The target is a putative bacterial acyl-CoA thioester hydrolase: MNTLLIQKREEISETRVAKMVFPSTTNHYDTLFGGEALKWMDEVAYIAATRFARKQVVTISTEQVDFKRPIPSGILVELVARVVKVGRTSLKVEVDIFLEELYSDKREKAITGAFNFVAIDENKKPTPIFDDEA

The starting nanobody, numbered sequentially along its chain, is: ELQLVESGGGLVQAGGSLTVSCAASGFTFSNIAMGWSRQAPGKERELVAYIAPGGRTLYEDTVKGRFTISRDNAKNTLYLQMNSLKPEDTAMYYCARLVYDDGLSDYWGQGTQVTVSG

Backbone model:
Amino acid sequence: MNTLLIQKREEISETRVAKMVFPSTTNHYDTLFGGEALKWMDEVAYIAATRFARKQVVTISTEQVDFKRPIPSGILVELVARVVKVGRTSLKVEVDIFLEELYSDKREKAITGAFNFVAIDENKKPTPIFDDEA
Amino acid sequence: ELQLVESGGGLVQAGGSLTVSCAASGFTFSNIAMGWSRQAPGKERELVAYIAPGGRTLYEDTVKGRFTISRDNAKNTLYLQMNSLKPEDTAMYYCARLVYDDGLSDYWGQGTQVTVSG
Repeated sequence: MNTLLIQKREEISETRVAKMVFPSTTNHYDTLFGGEALKWMDEVAYIAATRFARKQVVTISTEQVDFKRPIPSGILVELVARVVKVGRTSLKVEVDIFLEELYSDKREKAITGAFNFVAIDENKKPTPIFDDEA
Repeated sequence: ELQLVESGGGLVQAGGSLTVSCAASGFTFSNIAMGWSRQAPGKERELVAYIAPGGRTLYEDTVKGRFTISRDNAKNTLYLQMNSLKPEDTAMYYCARLVYDDGLSDYWGQGTQVTVSG
């Protein structure tokens, strides 16, 4: 296993997306739906996993670690996805959602989750992340 | 403990529509990728639709544009809306829980029969 290759792929695959939380994405208590947050996290994680592997990947499962507080409408969120574990055919991507106030430099982590991916070939069978790993 | 119960199958004429559903229990449904597989007589079972925990979908080429997979995580229910049905869509349809154990595999229920005539 080449440590420099892994480190380089982790760096270029890190994915950041900033979004505004609008009323159309919040529940009746004017906060972001958990299902919408999961959708955003899965999308950003998929991008990071794809950039890391440059192969077709599928999400097998998620792990939700912590919810710190509700996410109100009218706030900026930033999703940050990083590959944190690399297996032979699998990847674990950790996604953080940070809250950022519009008129303050306050920033805090509100949500952390992890997404488990498997790389697959054209026959939908697991395939190694690194082709020349022998 | 783990249960996947399909329902909603039946007989439908070509060009018609049908929705099948799957009630899931015994695991944290919202965290697991789900899919629909089908098996026609004399053929291998094939995964026709996939949905990630976060809602991203993939479809087998012959059903793309006609079938829509969806999930309701609050109700632990998986759906497959099938439109523009063809006789070749006739099969037993299985709700599938996707797992990585010693390869990519699935667990499925008893299935629900969809028969397309005409």

Every structure and change in binding described here is computed, not measured.

Is the interaction likely to be reinforced by P53→G, in CDR2 of a starting binder that cannot be placed reliably on the target? No, it is likely undermined, and the start remains our template. This design has no dependable placement either, so contacts cannot explain the loss.

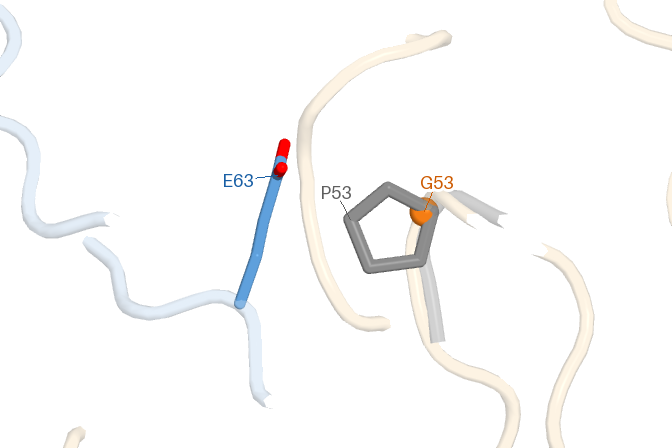
P53→G near target E63, with the old binder laid onto the new pose (old side chain gray, new orange, target residues blue). Dashes in these pictures mark polar contacts in a single prediction; some don't hold up in repeat predictions, and the text doesn't count them.

Do N31→S and I32→Y, at CDR1 positions whose contacts are still unknown, sacrifice binding strength? No, predicted strength improves, and this design becomes the template. Binder S31 forms a backbone-to-backbone hydrogen bond with target T62, while binder Y32 rests against target S61. The loop may now pair with that strand, though we cannot credit either edit alone.

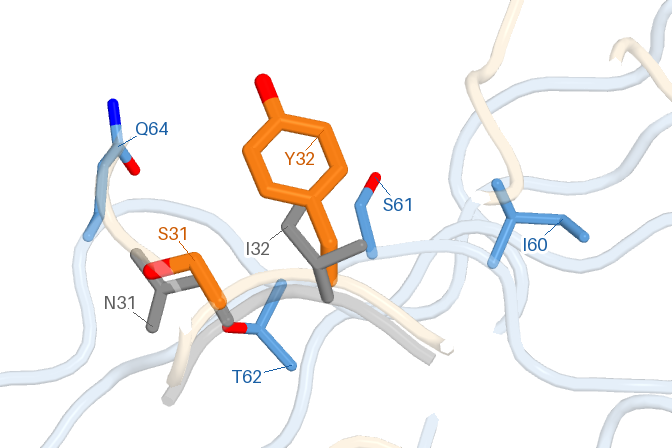
N31→S and I32→Y beside target I60, S61, T62 and Q64.

How does S31→I, replacing the serine that bonds to target T62, compare with the template? It probably underperforms, and its placement becomes uncertain. Although that bond uses the backbone, a bulkier, branched side chain may disturb the loop shape it requires.

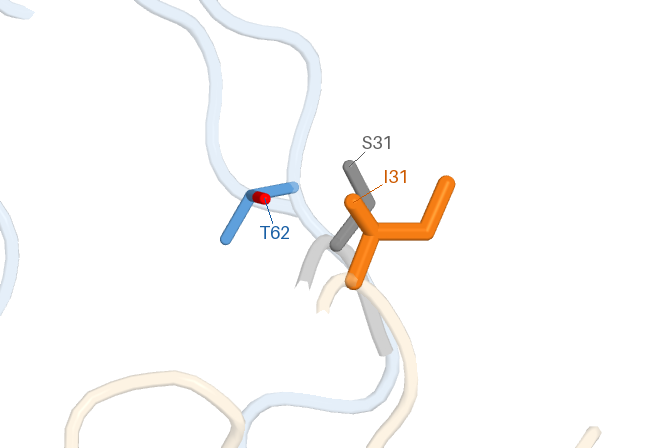
S31→I beside target T62.

Binder A33, in CDR1, lies against target I60, and their backbones share a hydrogen bond. Does A33→N make the nanobody bind better? No, it is predicted to bind far worse, with no reliable pose. Where backbones approach so closely, there may be no room for asparagine.

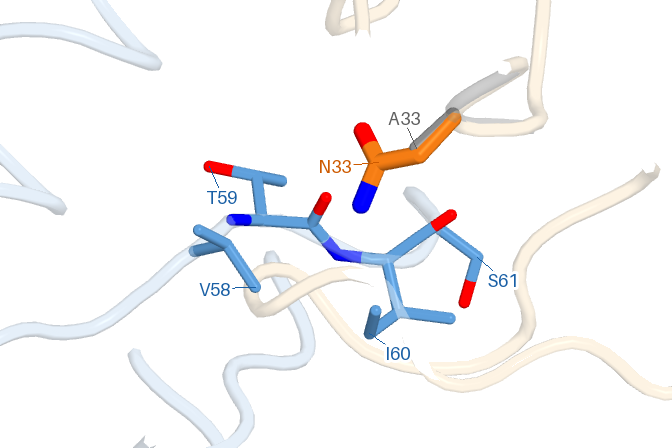
A33→N laid onto the earlier pose, with target V58 through S61.

In CDR3, Y100 contacts target I60 and S90. Is the interaction likely to be reinforced by Y100→L? Yes, it likely is, and the edit joins the template. Leucine keeps both partners and adds target N116, although binder P53 loses touch with target S61. A smaller aliphatic group may fit these strands better than a ring.

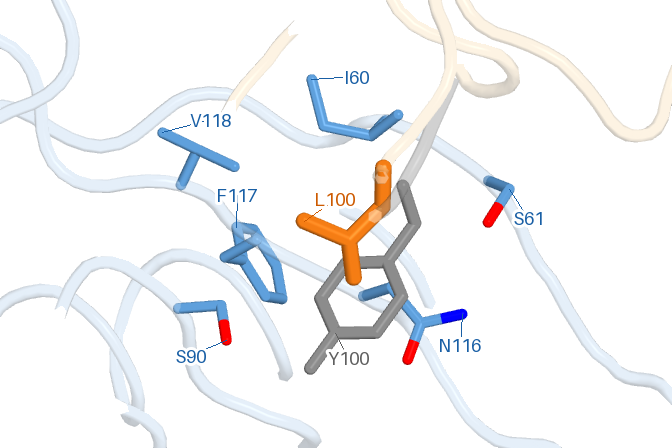
Y100→L among target I60, S90, N116 and their neighbours.

Does A33→Y, replacing the alanine held against target I60, sacrifice binding strength? Yes, predicted strength falls sharply, and the binder can no longer be placed with confidence. As with asparagine, crowding of the paired backbones is a plausible cause.

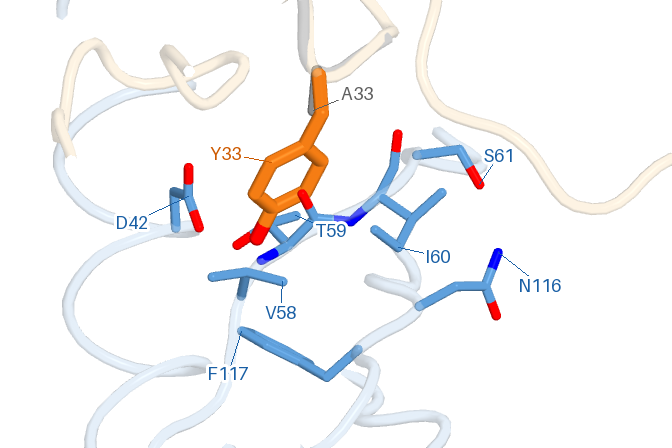
A33→Y laid onto the earlier pose, with target residues including D42, I60 and F117.

S30, in CDR1, only grazes target L38. How does S30→M compare with the template? It probably outperforms it, so we carry the edit forward. Methionine reaches target F67 in this model, and a flexible, nonpolar chain against an aromatic ring could account for the gain.

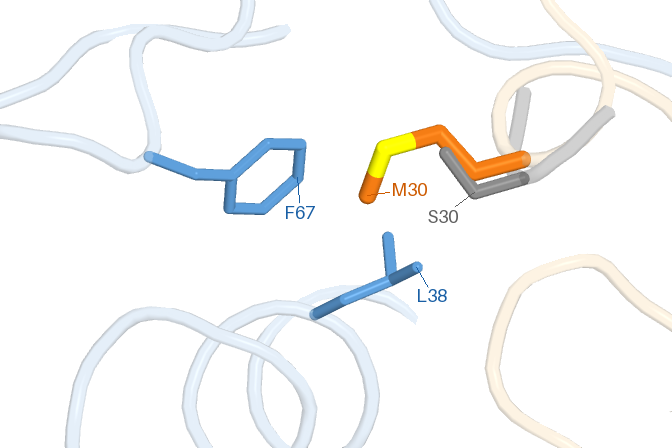
S30→M with target L38 and F67.

Does A33→G, removing the methyl group that meets target I60, improve binding? No, predicted binding stays about the same, and the template keeps alanine. The backbone hydrogen bond survives. Elsewhere, binder L58 gains contact with target Q56 and K124, while binder L100 and L104 part from target S90 and I60, respectively. Smallness seems to matter more here than the methyl itself.

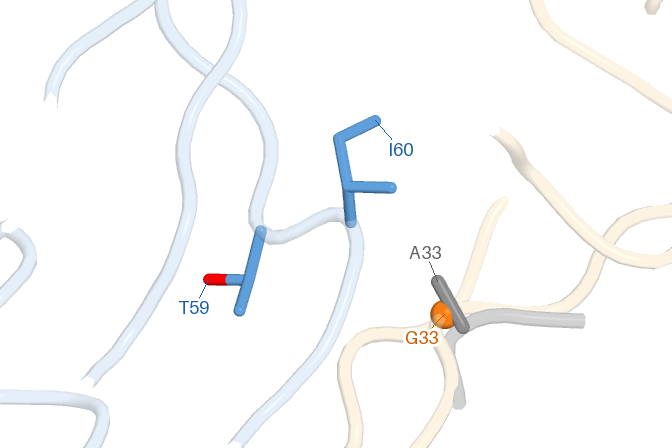
A33→G beside target T59 and I60.

L58, in CDR2, brushes target Q56, V58 and I120. Is the interaction likely to be reinforced by L58→I? No, it is likely weakened. Isoleucine makes equally faint contacts, with target K124 replacing I120, and so small a shift does not explain the decline.

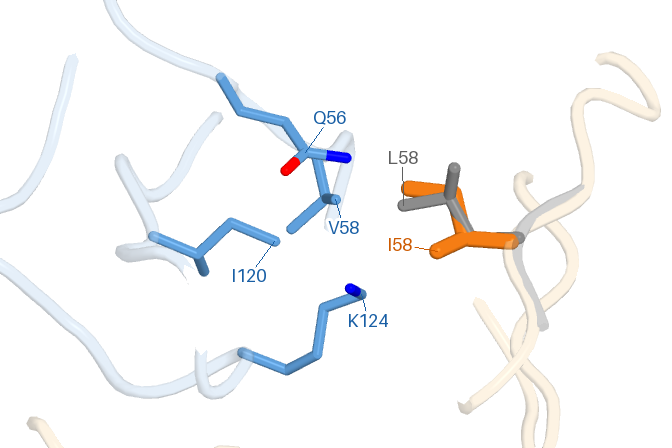
L58→I among target Q56, V58, I120 and K124.

R56, also in CDR2, forms a salt bridge with target D42, leans on target Y46 and hydrogen-bonds to target T59. Does R56→Y sacrifice binding strength? Yes, modelled strength drops. Tyrosine still meets Y46, but the salt bridge and hydrogen bond are gone, which is probably what costs it. In CDR3, L100 also loses target S90, and L104 trades target I60 for V118.

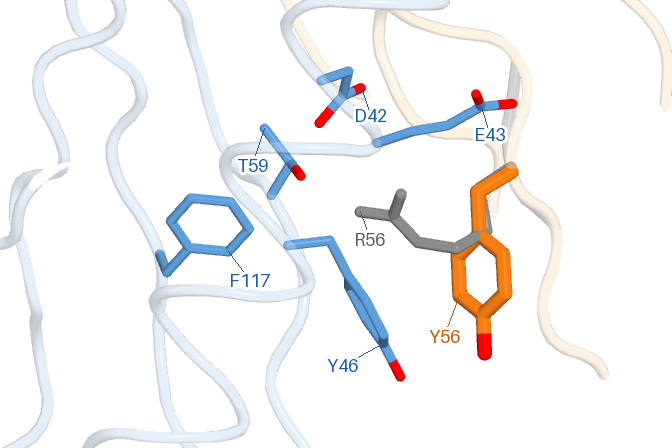
R56→Y with target D42, E43, Y46, T59 and F117.

Binder Y32 sits against target S61, and binder A33 against target I60. How does a design with Y32→F and A33→W compare with the template? It probably underperforms by a wide margin, and no trustworthy pose emerges. Given the other enlargements at position 33, we may suspect tryptophan, but this design cannot separate the edits.

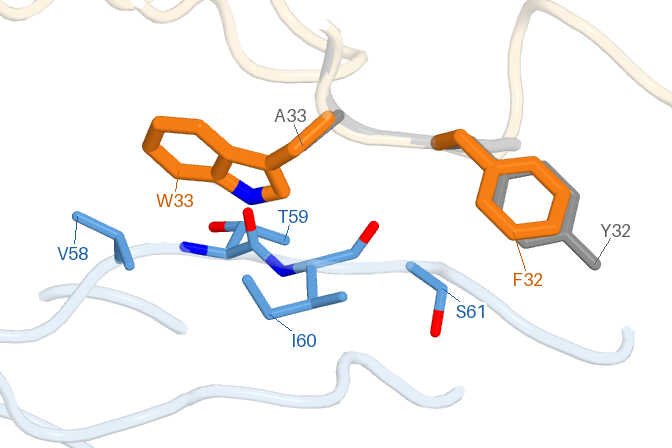
Y32→F and A33→W laid onto the earlier pose, with target V58 through S61.

D106, in CDR3, has no consistent contact with the target. Does D106→Y make the nanobody bind better? Yes, predicted binding goes up, and this becomes the template. Tyrosine finds no lasting partner either, and binder L100 loses target S90, so the contacts leave the gain unexplained. An effect on loop shape or overall charge is possible.

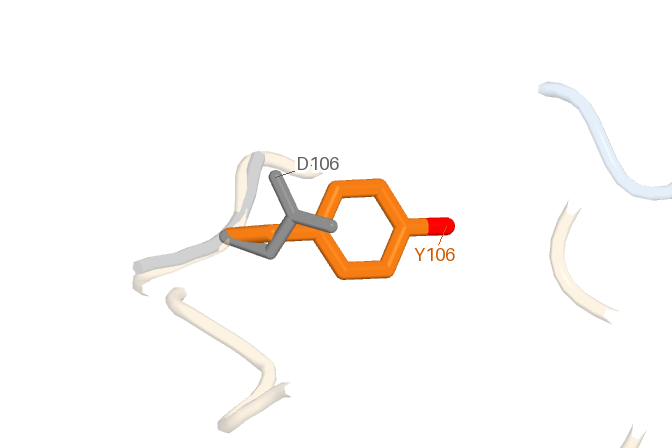
D106→Y, with no target residue close enough to be drawn.

G103, in the same loop, skims target T89, V118 and P126. Is the interaction likely to be reinforced by G103→Q? No, it is likely left as is, and glycine stays. Glutamine only grazes target P126. Binder D102 gains a salt bridge to target R88 and a hydrogen bond to target T89, and binder L104 meets target V118. Perhaps the cost of stripping water from polar groups offsets these additions.

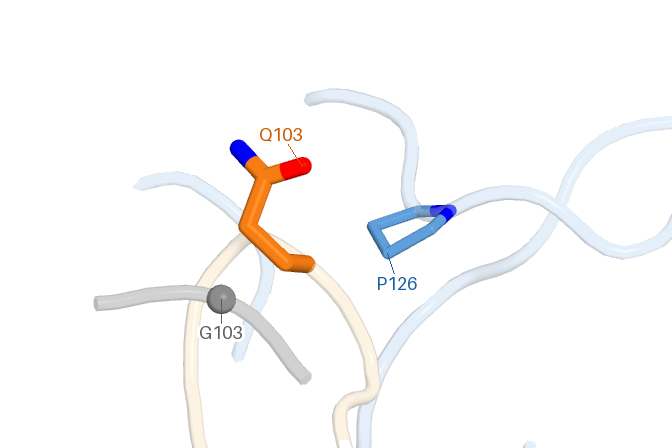
G103→Q near target P126, with the old binder laid onto the new pose.

With Y106 in the template, binder A33 still touches and bonds to target I60. Does A33→G sacrifice binding strength in this setting? No, predicted strength is preserved, though we retain alanine. Glycine again keeps the backbone hydrogen bond, suggesting that either small residue allows the close approach.

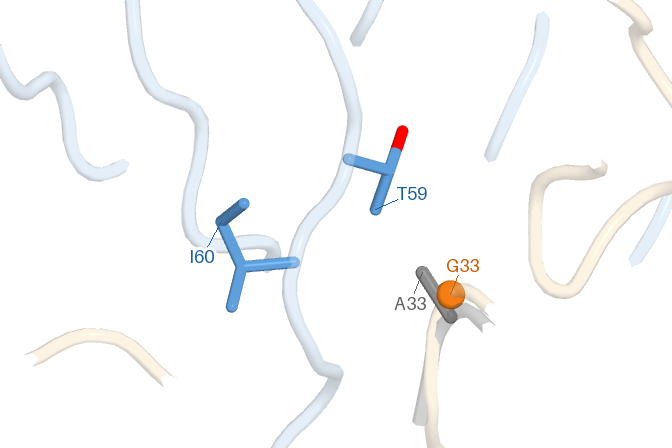
A33→G with target T59 and I60.

How does Y32→I, removing the ring that rests on target S61, compare with the template? It probably matches it, and tyrosine stays. Isoleucine touches target I60 and S61 only lightly, so the ring appears dispensable. This hints that N31→S mattered more in the earlier pair, although the binder has changed since then.

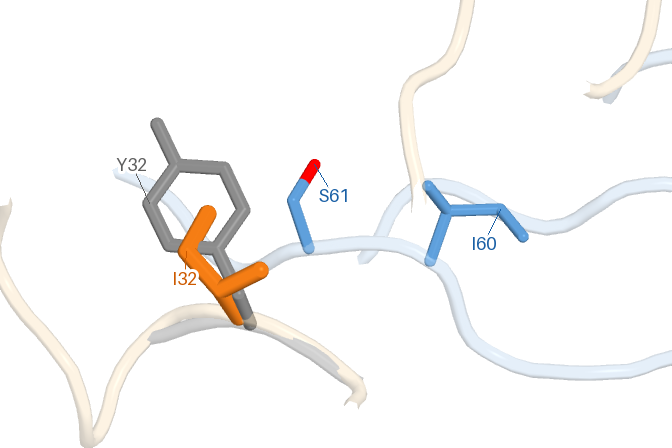
Y32→I beside target I60 and S61.

In the current template, M30 merely brushes target L38, while P53 sits against target L38, T59 and T62. Do M30→S and P53→I together improve binding? No, predicted binding stays about the same, and neither is kept. Serine also brushes L38. Isoleucine retains proline's partners and adds target D42, S61 and F115, but binder L100 loses target I60. Both edits may be neutral, or their effects may cancel.

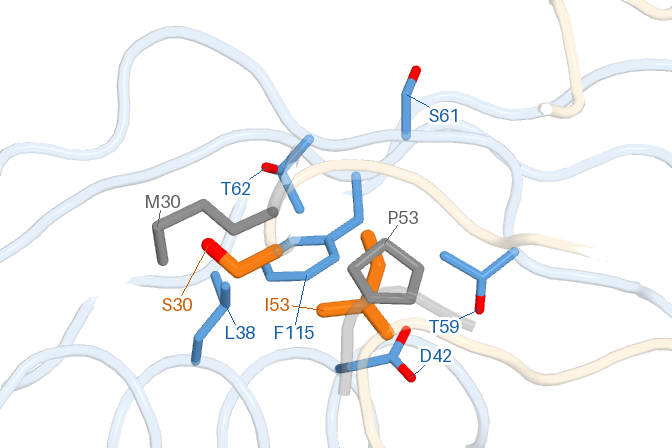
M30→S and P53→I among target L38, D42, T59, S61, T62 and F115.

The best design of the series carries S30→M, N31→S, I32→Y, Y100→L and D106→Y, and is predicted to bind far better than the start: ELQLVESGGGLVQAGGSLTVSCAASGFTFMSYAMGWSRQAPGKERELVAYIAPGGRTLYEDTVKGRFTISRDNAKNTLYLQMNSLKPEDTAMYYCARLVLDDGLSYYWGQGTQVTVSG

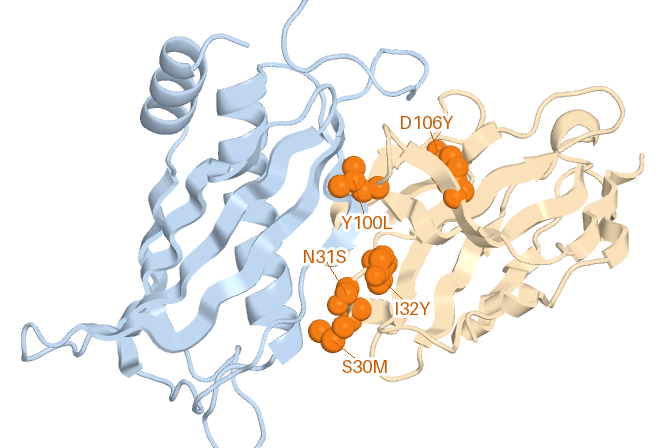
The final complex, with the target pale blue, the binder pale orange and side chains that differ from the start as orange spheres.

So what does this target want from a binder? The predictions favor a CDR1 whose backbone pairs with target I60 and T62, with serine at binder position 31 and alanine or glycine at 33. Position 32 accepts tyrosine or isoleucine. In CDR2, they favor a positively charged arginine at 56, facing target D42 and Y46. Around it, binder Y50 lies on target V58, P53 meets target L38, and the G54 backbone bonds to target D42. In CDR3, they favor aliphatic packing, with L98, L100 and L104 gathered around target I60. Binder M30 and Y106 are also favored, though neither has a firm contact in the final model.

The predictions argue most strongly against anything larger than alanine at binder position 33. They also disfavor isoleucine at 31 or 58, tyrosine in place of R56 and, at least in the starting binder, glycine at 53.